User: This 70-residue minibinder is designed against an acyl-CoA hydrolase from Bacillota. How does it sit on the target?

Target: MKNYETSKLIKSQDLNHHDTLFAGRLAEWIAEASFMGASDLYGKYGETDHLVAVEMHSMKYLGPSFNGDIIRFVSTGIQAGKTSLTVYTKALRNDTDVKIAECFVTFVCIDFDKQKIPHNIVIGEPETEEEKEIVEKFKKIRGK

Starting binder: SSGDYETVILPLDNQDLFFALLFTQVLEEKKEEYMEKYEEFKDIYMETGEVPEEALEFVKENFGIKVIFQ

Predicted structure:
């Protein structure tokens, strides 16, 4: 499965009153990273208005991060319907495997009249155990 | 009853999570005025350390979610 990666530096304005990353800011960054991952899969620059986020599923906050930390967002397309695309995004603290958050974000492809349109995005089969687990987790969230 | 709400339990010792919840709802609705409310409530929380009662009522009235801290 294809990954898209981006990063954010945590600065003092991003901290809550406990001197950890404000969870609202992290949610904002996860949505942004997920959109960029979806746009990369869609592959049409200048047509990003054709992707609309419609749901953020099962957002999990798993650990703190601090001033000066670099958060890596790794986004993976995990499912494509006829008009929809779901991206899994995990947030990793620094150059570690320590996951501080994860979320599934579903996008819909639309035309200029805001009508749903089919896309030609192909999501590869899960190959690693982590990829298989992520796909299974999303199936359970949908109740399938 | 039309007054029924979904109840969401959030940890009392991590009230930041209210704003993660609010952001997801505001993003789905795509109304600029809701994003302005998110920023307003966020600023109050960041200054005081407490989720304002108006924010709890806003989420209840606009998204049908009753948040309880435990």
């Amino acid at each position: 499965m294809k990954n898209y990666e981006t990063s954010k530096l945590i600065k003092s304005q991003d901290l809550n009153h406990h001197d950890t990353l404000f969870a609202g800011r992290l949610a904002e960054w996860i949505a942004e990273a997920s959109f960029m991952g979806a746009s990369d899969l869609y592959g049409k620059y200048g047509e990003t208005d054709h992707l609309v986020a419609v749901e953020m599923h099962s957002m999990k906050y798993l650990g703190p991060s601090f001033n000066g930390d670099i958060i890596r967002f790794v986004s993976t397309g995990i499912q494509a319907g006829k008009t929809s695309l779901t991206v899994y995004t995990k947030a990793l603290r620094n150059d570690t495997d320590v996951k501080i958050a994860e979320c599934f974000v579903t996008f819909v492809c639309i035309d200029f009249d805001k009508q749903k349109i089919p896309h030609n995005i192909v999501i590869g089969e899960p190959e690693t155990e982590e990829e298989k687990e992520i796909v299974e987790k999303f199936k359970k969230i949908r109740g399938k | 009853s039309s007054g029924d709400y979904e109840t969401v339990i959030l940890p009392l010792d991590n009230q930041d999570l209210f704003f993660a919840l609010l952001f997801t709802q505001v993003l789905e609705e795509k109304k600029e005025e809701y994003m302005e409310k998110y920023e307003e409530f966020k600023d109050i929380y960041m200054e005081t350390g407490e989720v304002p009662e108006e924010a709890l009522e806003f989420v209840k009235e606009n998204f049908g979610i009753k948040v309880i801290f435990q």

Reply: It uses two helices. On the first, Asp16 hydrogen-bonds to target Asn16 and the backbone of Ala23, while binder Phe23, Thr24, Leu27 and Glu28 gather around target Met56, in a strand. On the second, Tyr38 and Lys42 engage the target's own Glu28, and binder Tyr45 and Met46 lie against target Phe22. All structures and outcomes here are computed predictions about the interface, not measurements.

User: Take that as the baseline. What follows from glutamine in place of binder Glu39 and asparagine in place of Tyr45?

Reply: Greatly reduced predicted binding, with no reliable pose. Glutamine would remove a charge repulsion with target Glu28, but asparagine gives up the ring resting on target His17 and Phe22. That loss may outweigh any relief.

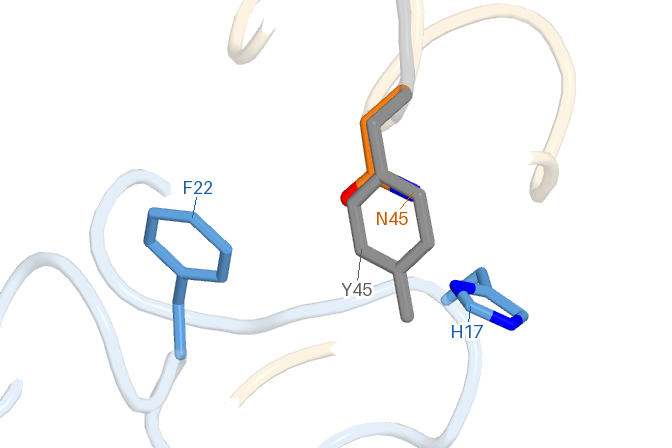
Asparagine (orange) in place of Tyr45 (gray), overlaid on the baseline pose beside target His17 and Phe22 (blue). Here and below, any dashes link polar atoms that lie close in one sampled model; the description keeps to bonds found in a majority of the models.

User: Does it bind better with threonine in place of Asp16, tryptophan in place of Phe23 and tyrosine in place of Lys42?

Reply: No, it is predicted to be far worse, and its placement is uncertain. The swaps disturb Asp16's hydrogen bonds, Phe23's fit against the target helix and Lys42's salt bridge to target Glu28. Any could be responsible.

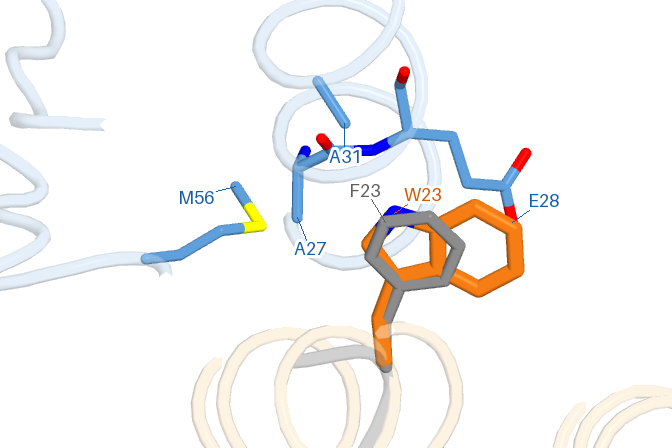
Tryptophan in place of Phe23, overlaid near target Ala27, Glu28, Ala31 and Met56.

User: Does the candidate with leucine in place of Ala20 bind less well than the baseline?

Reply: No, it is predicted to bind better and becomes the baseline. Alanine touches only target Ala23. Leucine also reaches target Met59 and Tyr61, probably burying more hydrophobic surface.

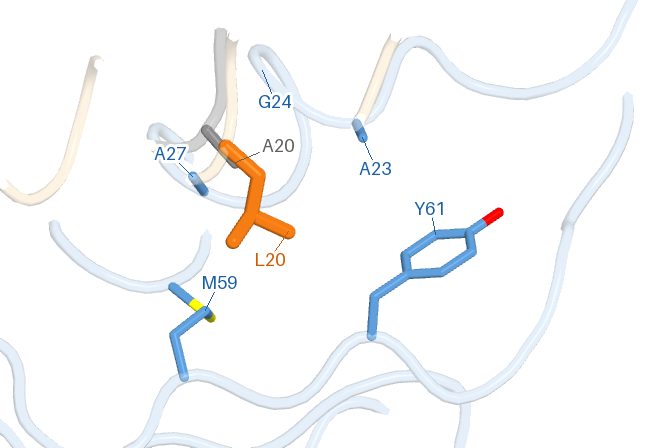
Leucine in place of Ala20, with target Ala23, Met59 and Tyr61.

User: With tyrosine in place of Val26, serine in place of Glu28 and aspartate in place of Met46, would the binder hold on more firmly?

Reply: No, the predicted hold is far weaker, with no dependable pose. Val26 has no lasting contact, but binder Glu28 leans on target Glu55, and Met46 on target Asn16 and Phe22. Putting a charge against that ring may be costly.

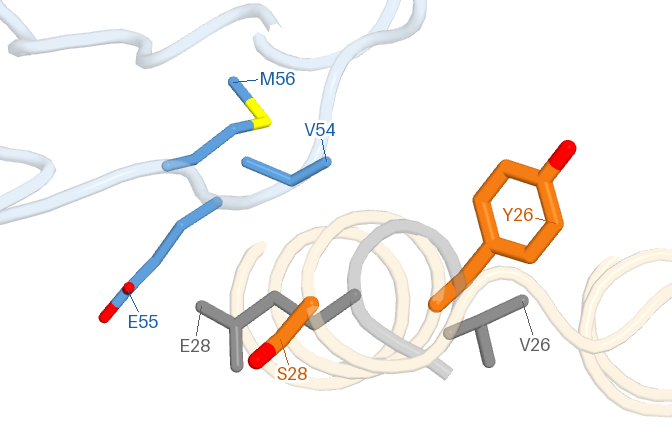
Serine in place of Glu28 and tyrosine in place of Val26, overlaid near target Val54, Glu55 and Met56.

User: Summarise the effect of asparagine in place of Lys30 and phenylalanine in place of Tyr45.

Reply: Enhanced predicted binding, so both swaps carry forward. In the binder's loop, Lys30 touches target Val52 and Val54 and bonds to the Ala53 backbone, whereas asparagine only grazes Val52. Phe45 keeps a ring on target Phe22, and its backbone bonds to target His17. With several contacts lost, the gain has no clear explanation.

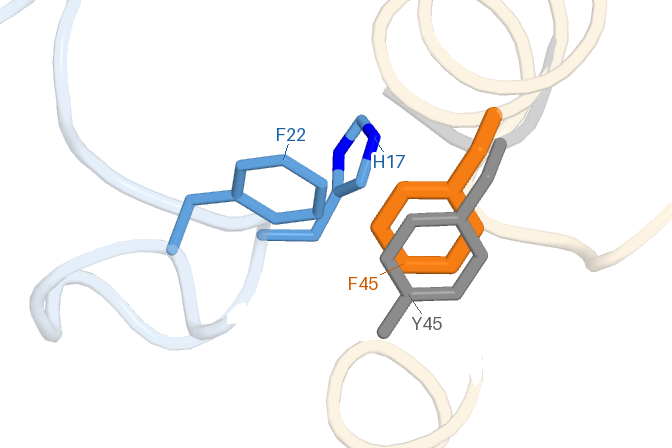
Phenylalanine in place of Tyr45, with target His17 and Phe22.

User: Is the binder better with asparagine in place of Phe23, histidine in place of Glu28 and glutamine in place of Thr48?

Reply: No, modelled binding is far worse, and no clear pose emerges. Asparagine is probably too small and polar to cover target Ala27, Ala31 and Met56 as Phe23 does. Binder Glu28's bond to the Met56 backbone is also at risk, while Thr48 only skims target His17.

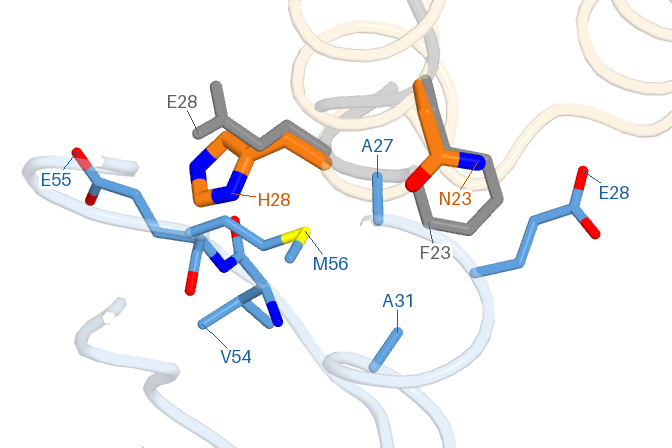
Histidine in place of Glu28 and asparagine in place of Phe23, overlaid near target Ala27, Ala31, Glu55 and Met56.

User: Does binding suffer with lysine in place of binder Thr24, histidine in place of Tyr38 and glutamine in place of Gly49?

Reply: Yes, severely in the prediction, which leaves the pose unresolved. Lysine would bring charge to target Met56 and Met59. Tyr38's bonds to target Gly24 and Glu28 may break, as may the bond from Gly49's backbone to target His17.

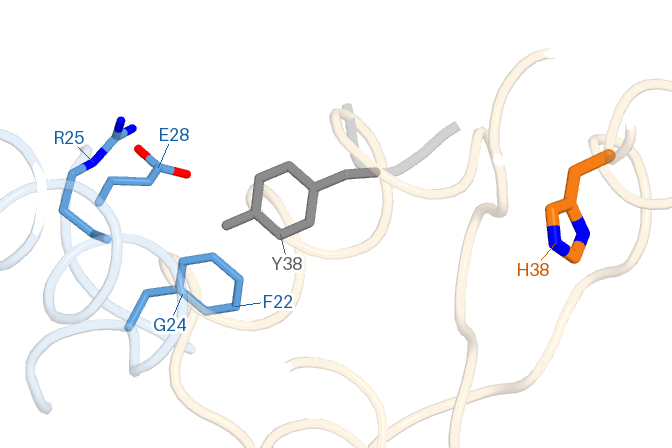
Histidine in place of Tyr38, overlaid near target Gly24, Arg25 and Glu28.

User: Would the binder grip more firmly with methionine in place of Phe19, arginine in place of Glu28 and histidine in place of Met46?

Reply: No, a far looser grip is expected, without a trustworthy pose. Phe19 and Met46 both rest on target Phe22, so that ring's cover may suffer. Arginine could complement target Glu55, but cannot accept a backbone hydrogen bond as glutamate can.

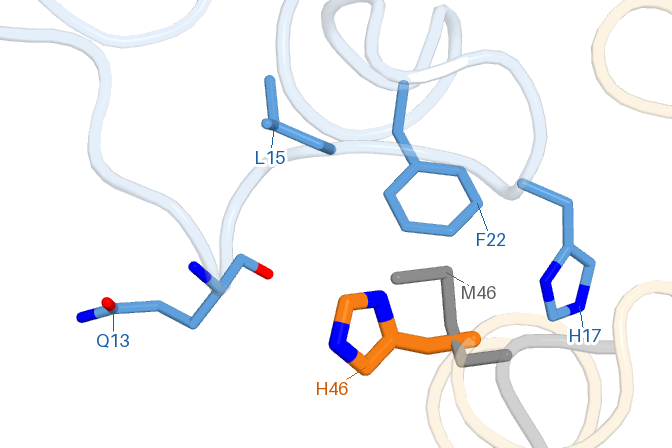
Histidine in place of Met46, with target His17 and Phe22.

User: What comes of alanine in place of binder Leu20, glutamine in place of Thr24 and serine in place of Lys31?

Reply: Stronger predicted binding, making this the baseline. Gln24 adds a hydrogen bond to the backbone of target Met56, where threonine only packs. Ala20 keeps target Ala23 and Tyr61, though both positions let go of Met59. Position 31 makes no stable contact either way. The new bond plausibly helps, but its share cannot be separated.

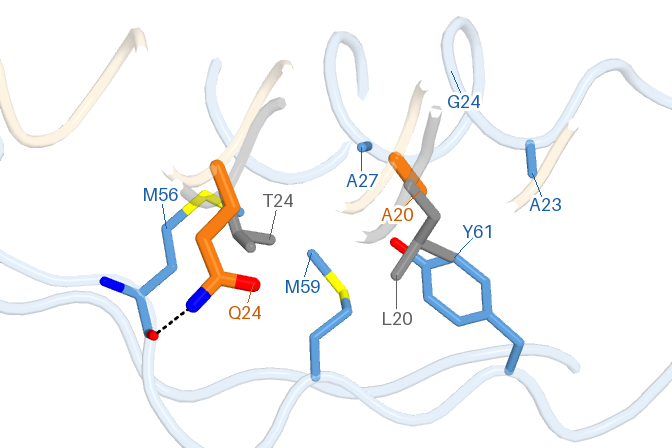
Alanine in place of Leu20 and glutamine in place of Thr24, with target Ala23, Met56, Met59 and Tyr61.

User: Does it bind better with alanine in place of Asn14, alanine in place of Val26 and tyrosine in place of Phe45?

Reply: Yes, better in the prediction, and all three are kept. Tyrosine regains packing on target His17 while retaining the backbone bond and the contact with Phe22. Ala14 loses a faint touch on target Asn16, and position 26 stays off the interface. Alanine might steady the helix there, so the credit is uncertain.

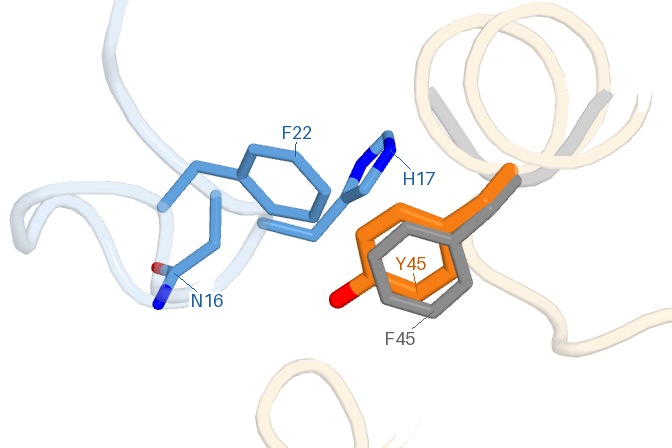
Tyrosine in place of Phe45, with target Asn16, His17 and Phe22.

User: Does it bind less well with leucine in place of both Phe19 and Gln24?

Reply: Yes, much less well, as modelled. Leu19 still meets target Phe22, and Leu24 touches target Met56 and Met59. But leucine's side chain cannot bond to the Met56 backbone, suggesting that packing is a poor substitute here.

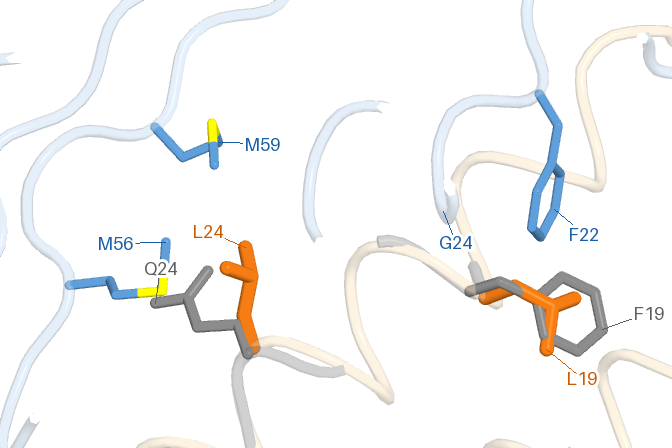
Leucine in place of Gln24 and Phe19, with target Phe22, Met56 and Met59.

User: Would aspartate in place of Ala14 and lysine in place of Asn30 give a firmer hold?

Reply: No, a weaker one is predicted. Position 14 remains out of steady contact. Lysine trades Asn30's packing on target Val52 for glancing touches along that strand, and binder Leu17 loses target Ala23. Either loss may contribute.

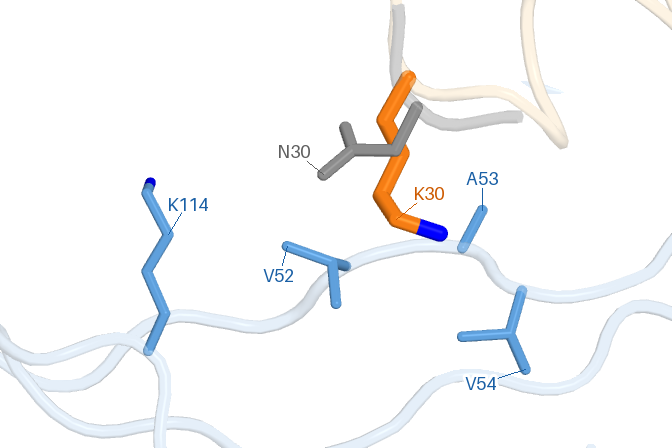
Lysine in place of Asn30, with target Val52, Ala53, Val54 and Lys114.

User: Sum up tyrosine in place of binder Phe23, aspartate in place of Glu28 and valine in place of Thr48.

Reply: Reduced predicted binding, which the contacts do not explain. Tyr23 keeps phenylalanine's partners and adds target Met56, Asp28 preserves the bond to that residue's backbone, and Val48 brushes target His17 as threonine does.

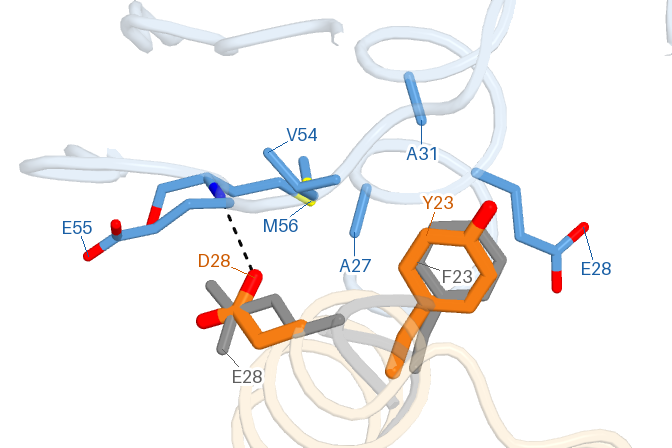
Tyrosine in place of Phe23 and aspartate in place of Glu28, with target Ala27, Ala31, Glu55 and Met56.

User: Does binding improve with serine in place of Ala20, tyrosine in place of Phe23 and asparagine in place of Met46?

Reply: No, computed binding falls sharply, and the pose is doubtful. Each swap adds polarity against largely nonpolar surface: position 20 at target Ala23 and Tyr61, 23 at Ala27 and Ala31, and 46 at Phe22. Burying those groups may be unfavorable.

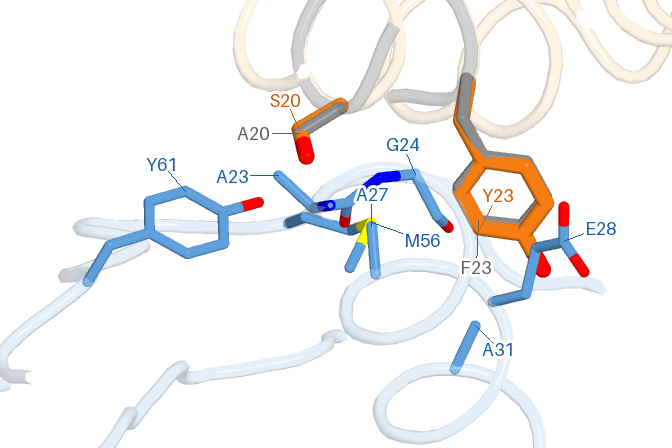
Tyrosine in place of Phe23 and serine in place of Ala20, overlaid near target Ala23, Ala27, Ala31 and Tyr61.

User: Is the binder weaker with isoleucine in place of Leu27, tyrosine in place of Glu28 and phenylalanine in place of Asn30?

Reply: Yes, far weaker by prediction. Ile27 adds target Glu55 to its contacts with Ala53 and Met56, and Phe30 stays on target Val52. However, binder positions 28 and 24 both lose their bonds to the Met56 backbone, which extra packing apparently cannot offset.

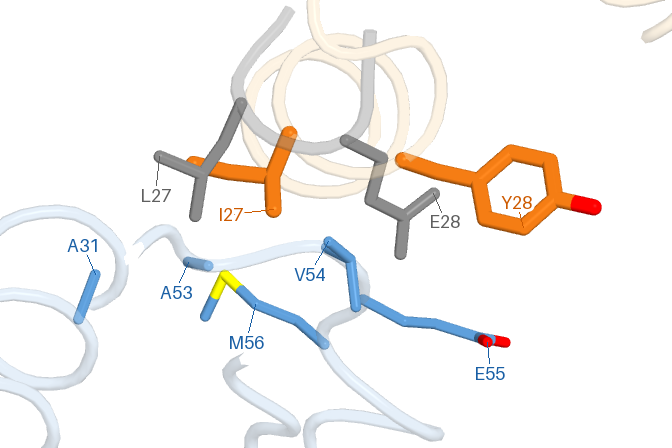
Isoleucine in place of Leu27 and tyrosine in place of Glu28, with target Ala53, Glu55 and Met56.

User: Would it hold more firmly with just tyrosine in place of Gln24?

Reply: No, far less firmly in the model. The ring reaches target Ala27, Met56 and Met59 but forfeits the bond to the Met56 backbone. This lone swap supports that bond's importance, though bulk may also hurt.

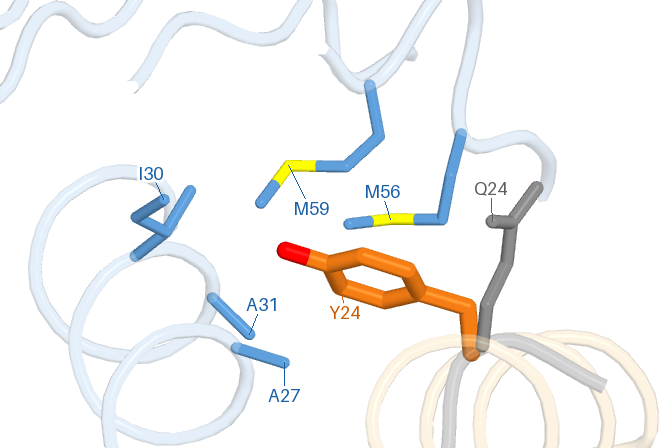
Tyrosine in place of Gln24, with target Ala27, Met56 and Met59.

User: What is the consequence of arginine in place of Ala20 and glutamate in place of Lys42?

Reply: A large drop in predicted binding, with no settled placement. Arginine would bring a bulky charge to target Ala23 and Tyr61. Glutamate could suit target Arg25, but would turn the salt bridge with target Glu28 into repulsion.

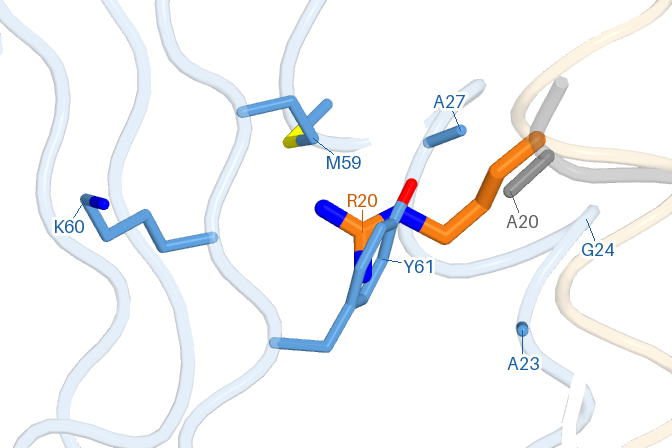
Arginine in place of Ala20, overlaid near target Ala23, Met59 and Tyr61.

User: Does it bind better with only histidine in place of Tyr38?

Reply: No, the prediction is far worse and offers no reliable pose. Tyrosine bonds to both target Glu28 and the backbone of target Gly24. Histidine is shorter and probably cannot bridge them.

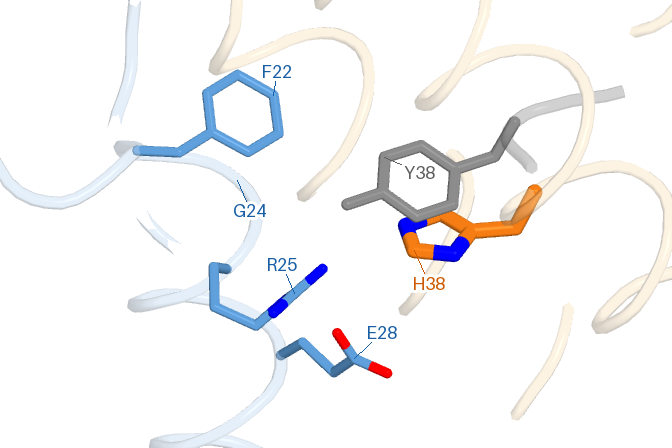
Histidine in place of Tyr38, with target Phe22, Gly24, Arg25 and Glu28.

User: Does it bind less well with glutamine in place of Asp16, isoleucine in place of Phe23 and glutamine in place of Glu47?

Reply: Yes, expected binding is much poorer, and the pose is unclear. The longer Gln16 may misalign the bonds to target Asn16 and Ala23, and isoleucine may cover the target helix less well than a ring. Glu47 hardly reaches target His17.

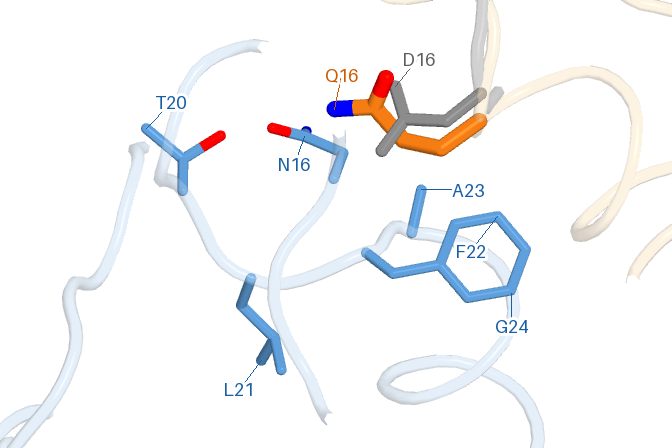
Glutamine in place of Asp16, overlaid near target Asn16, Phe22 and Ala23.

User: Which design is best overall?

Reply: The current baseline, predicted to bind far better than the start. Its net changes are alanine in place of Asn14 and Val26, glutamine in place of Thr24, asparagine in place of Lys30 and serine in place of Lys31.

Final binder: SSGDYETVILPLDAQDLFFALLFQQALEENSEEYMEKYEEFKDIYMETGEVPEEALEFVKENFGIKVIFQ

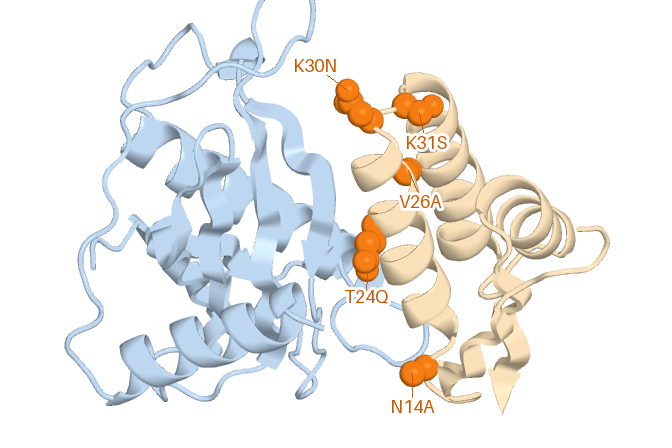
The final complex, with the target pale blue, the binder pale orange and side chains that differ from the start as orange spheres.

User: What does this target want from a binder?

Reply: The predictions favor well-placed hydrogen bonds around hydrophobic packing. Binder Gln24 and Glu28 bond to the backbone of target Met56, Asp16 to target Asn16 and Ala23, and Tyr38 to target Gly24 and Glu28, with binder Lys42 supplying a salt bridge. Single swaps support Gln24 and Tyr38 directly; the others are inferred from grouped swaps.

For packing, they favor binder Phe19, Met46 and an aromatic residue at 45 around target Phe22, binder Phe23 against the target helix, and Leu27 on the strand. Binder position 20 suits a nonpolar side chain, with leucine beating alanine when compared alone alongside Thr24. At 30, asparagine appears preferable to lysine.

They disfavor polar or charged swaps on the hydrophobic patches, shortening Tyr38, and giving up the bonds to target Met56's backbone for more hydrophobic contact.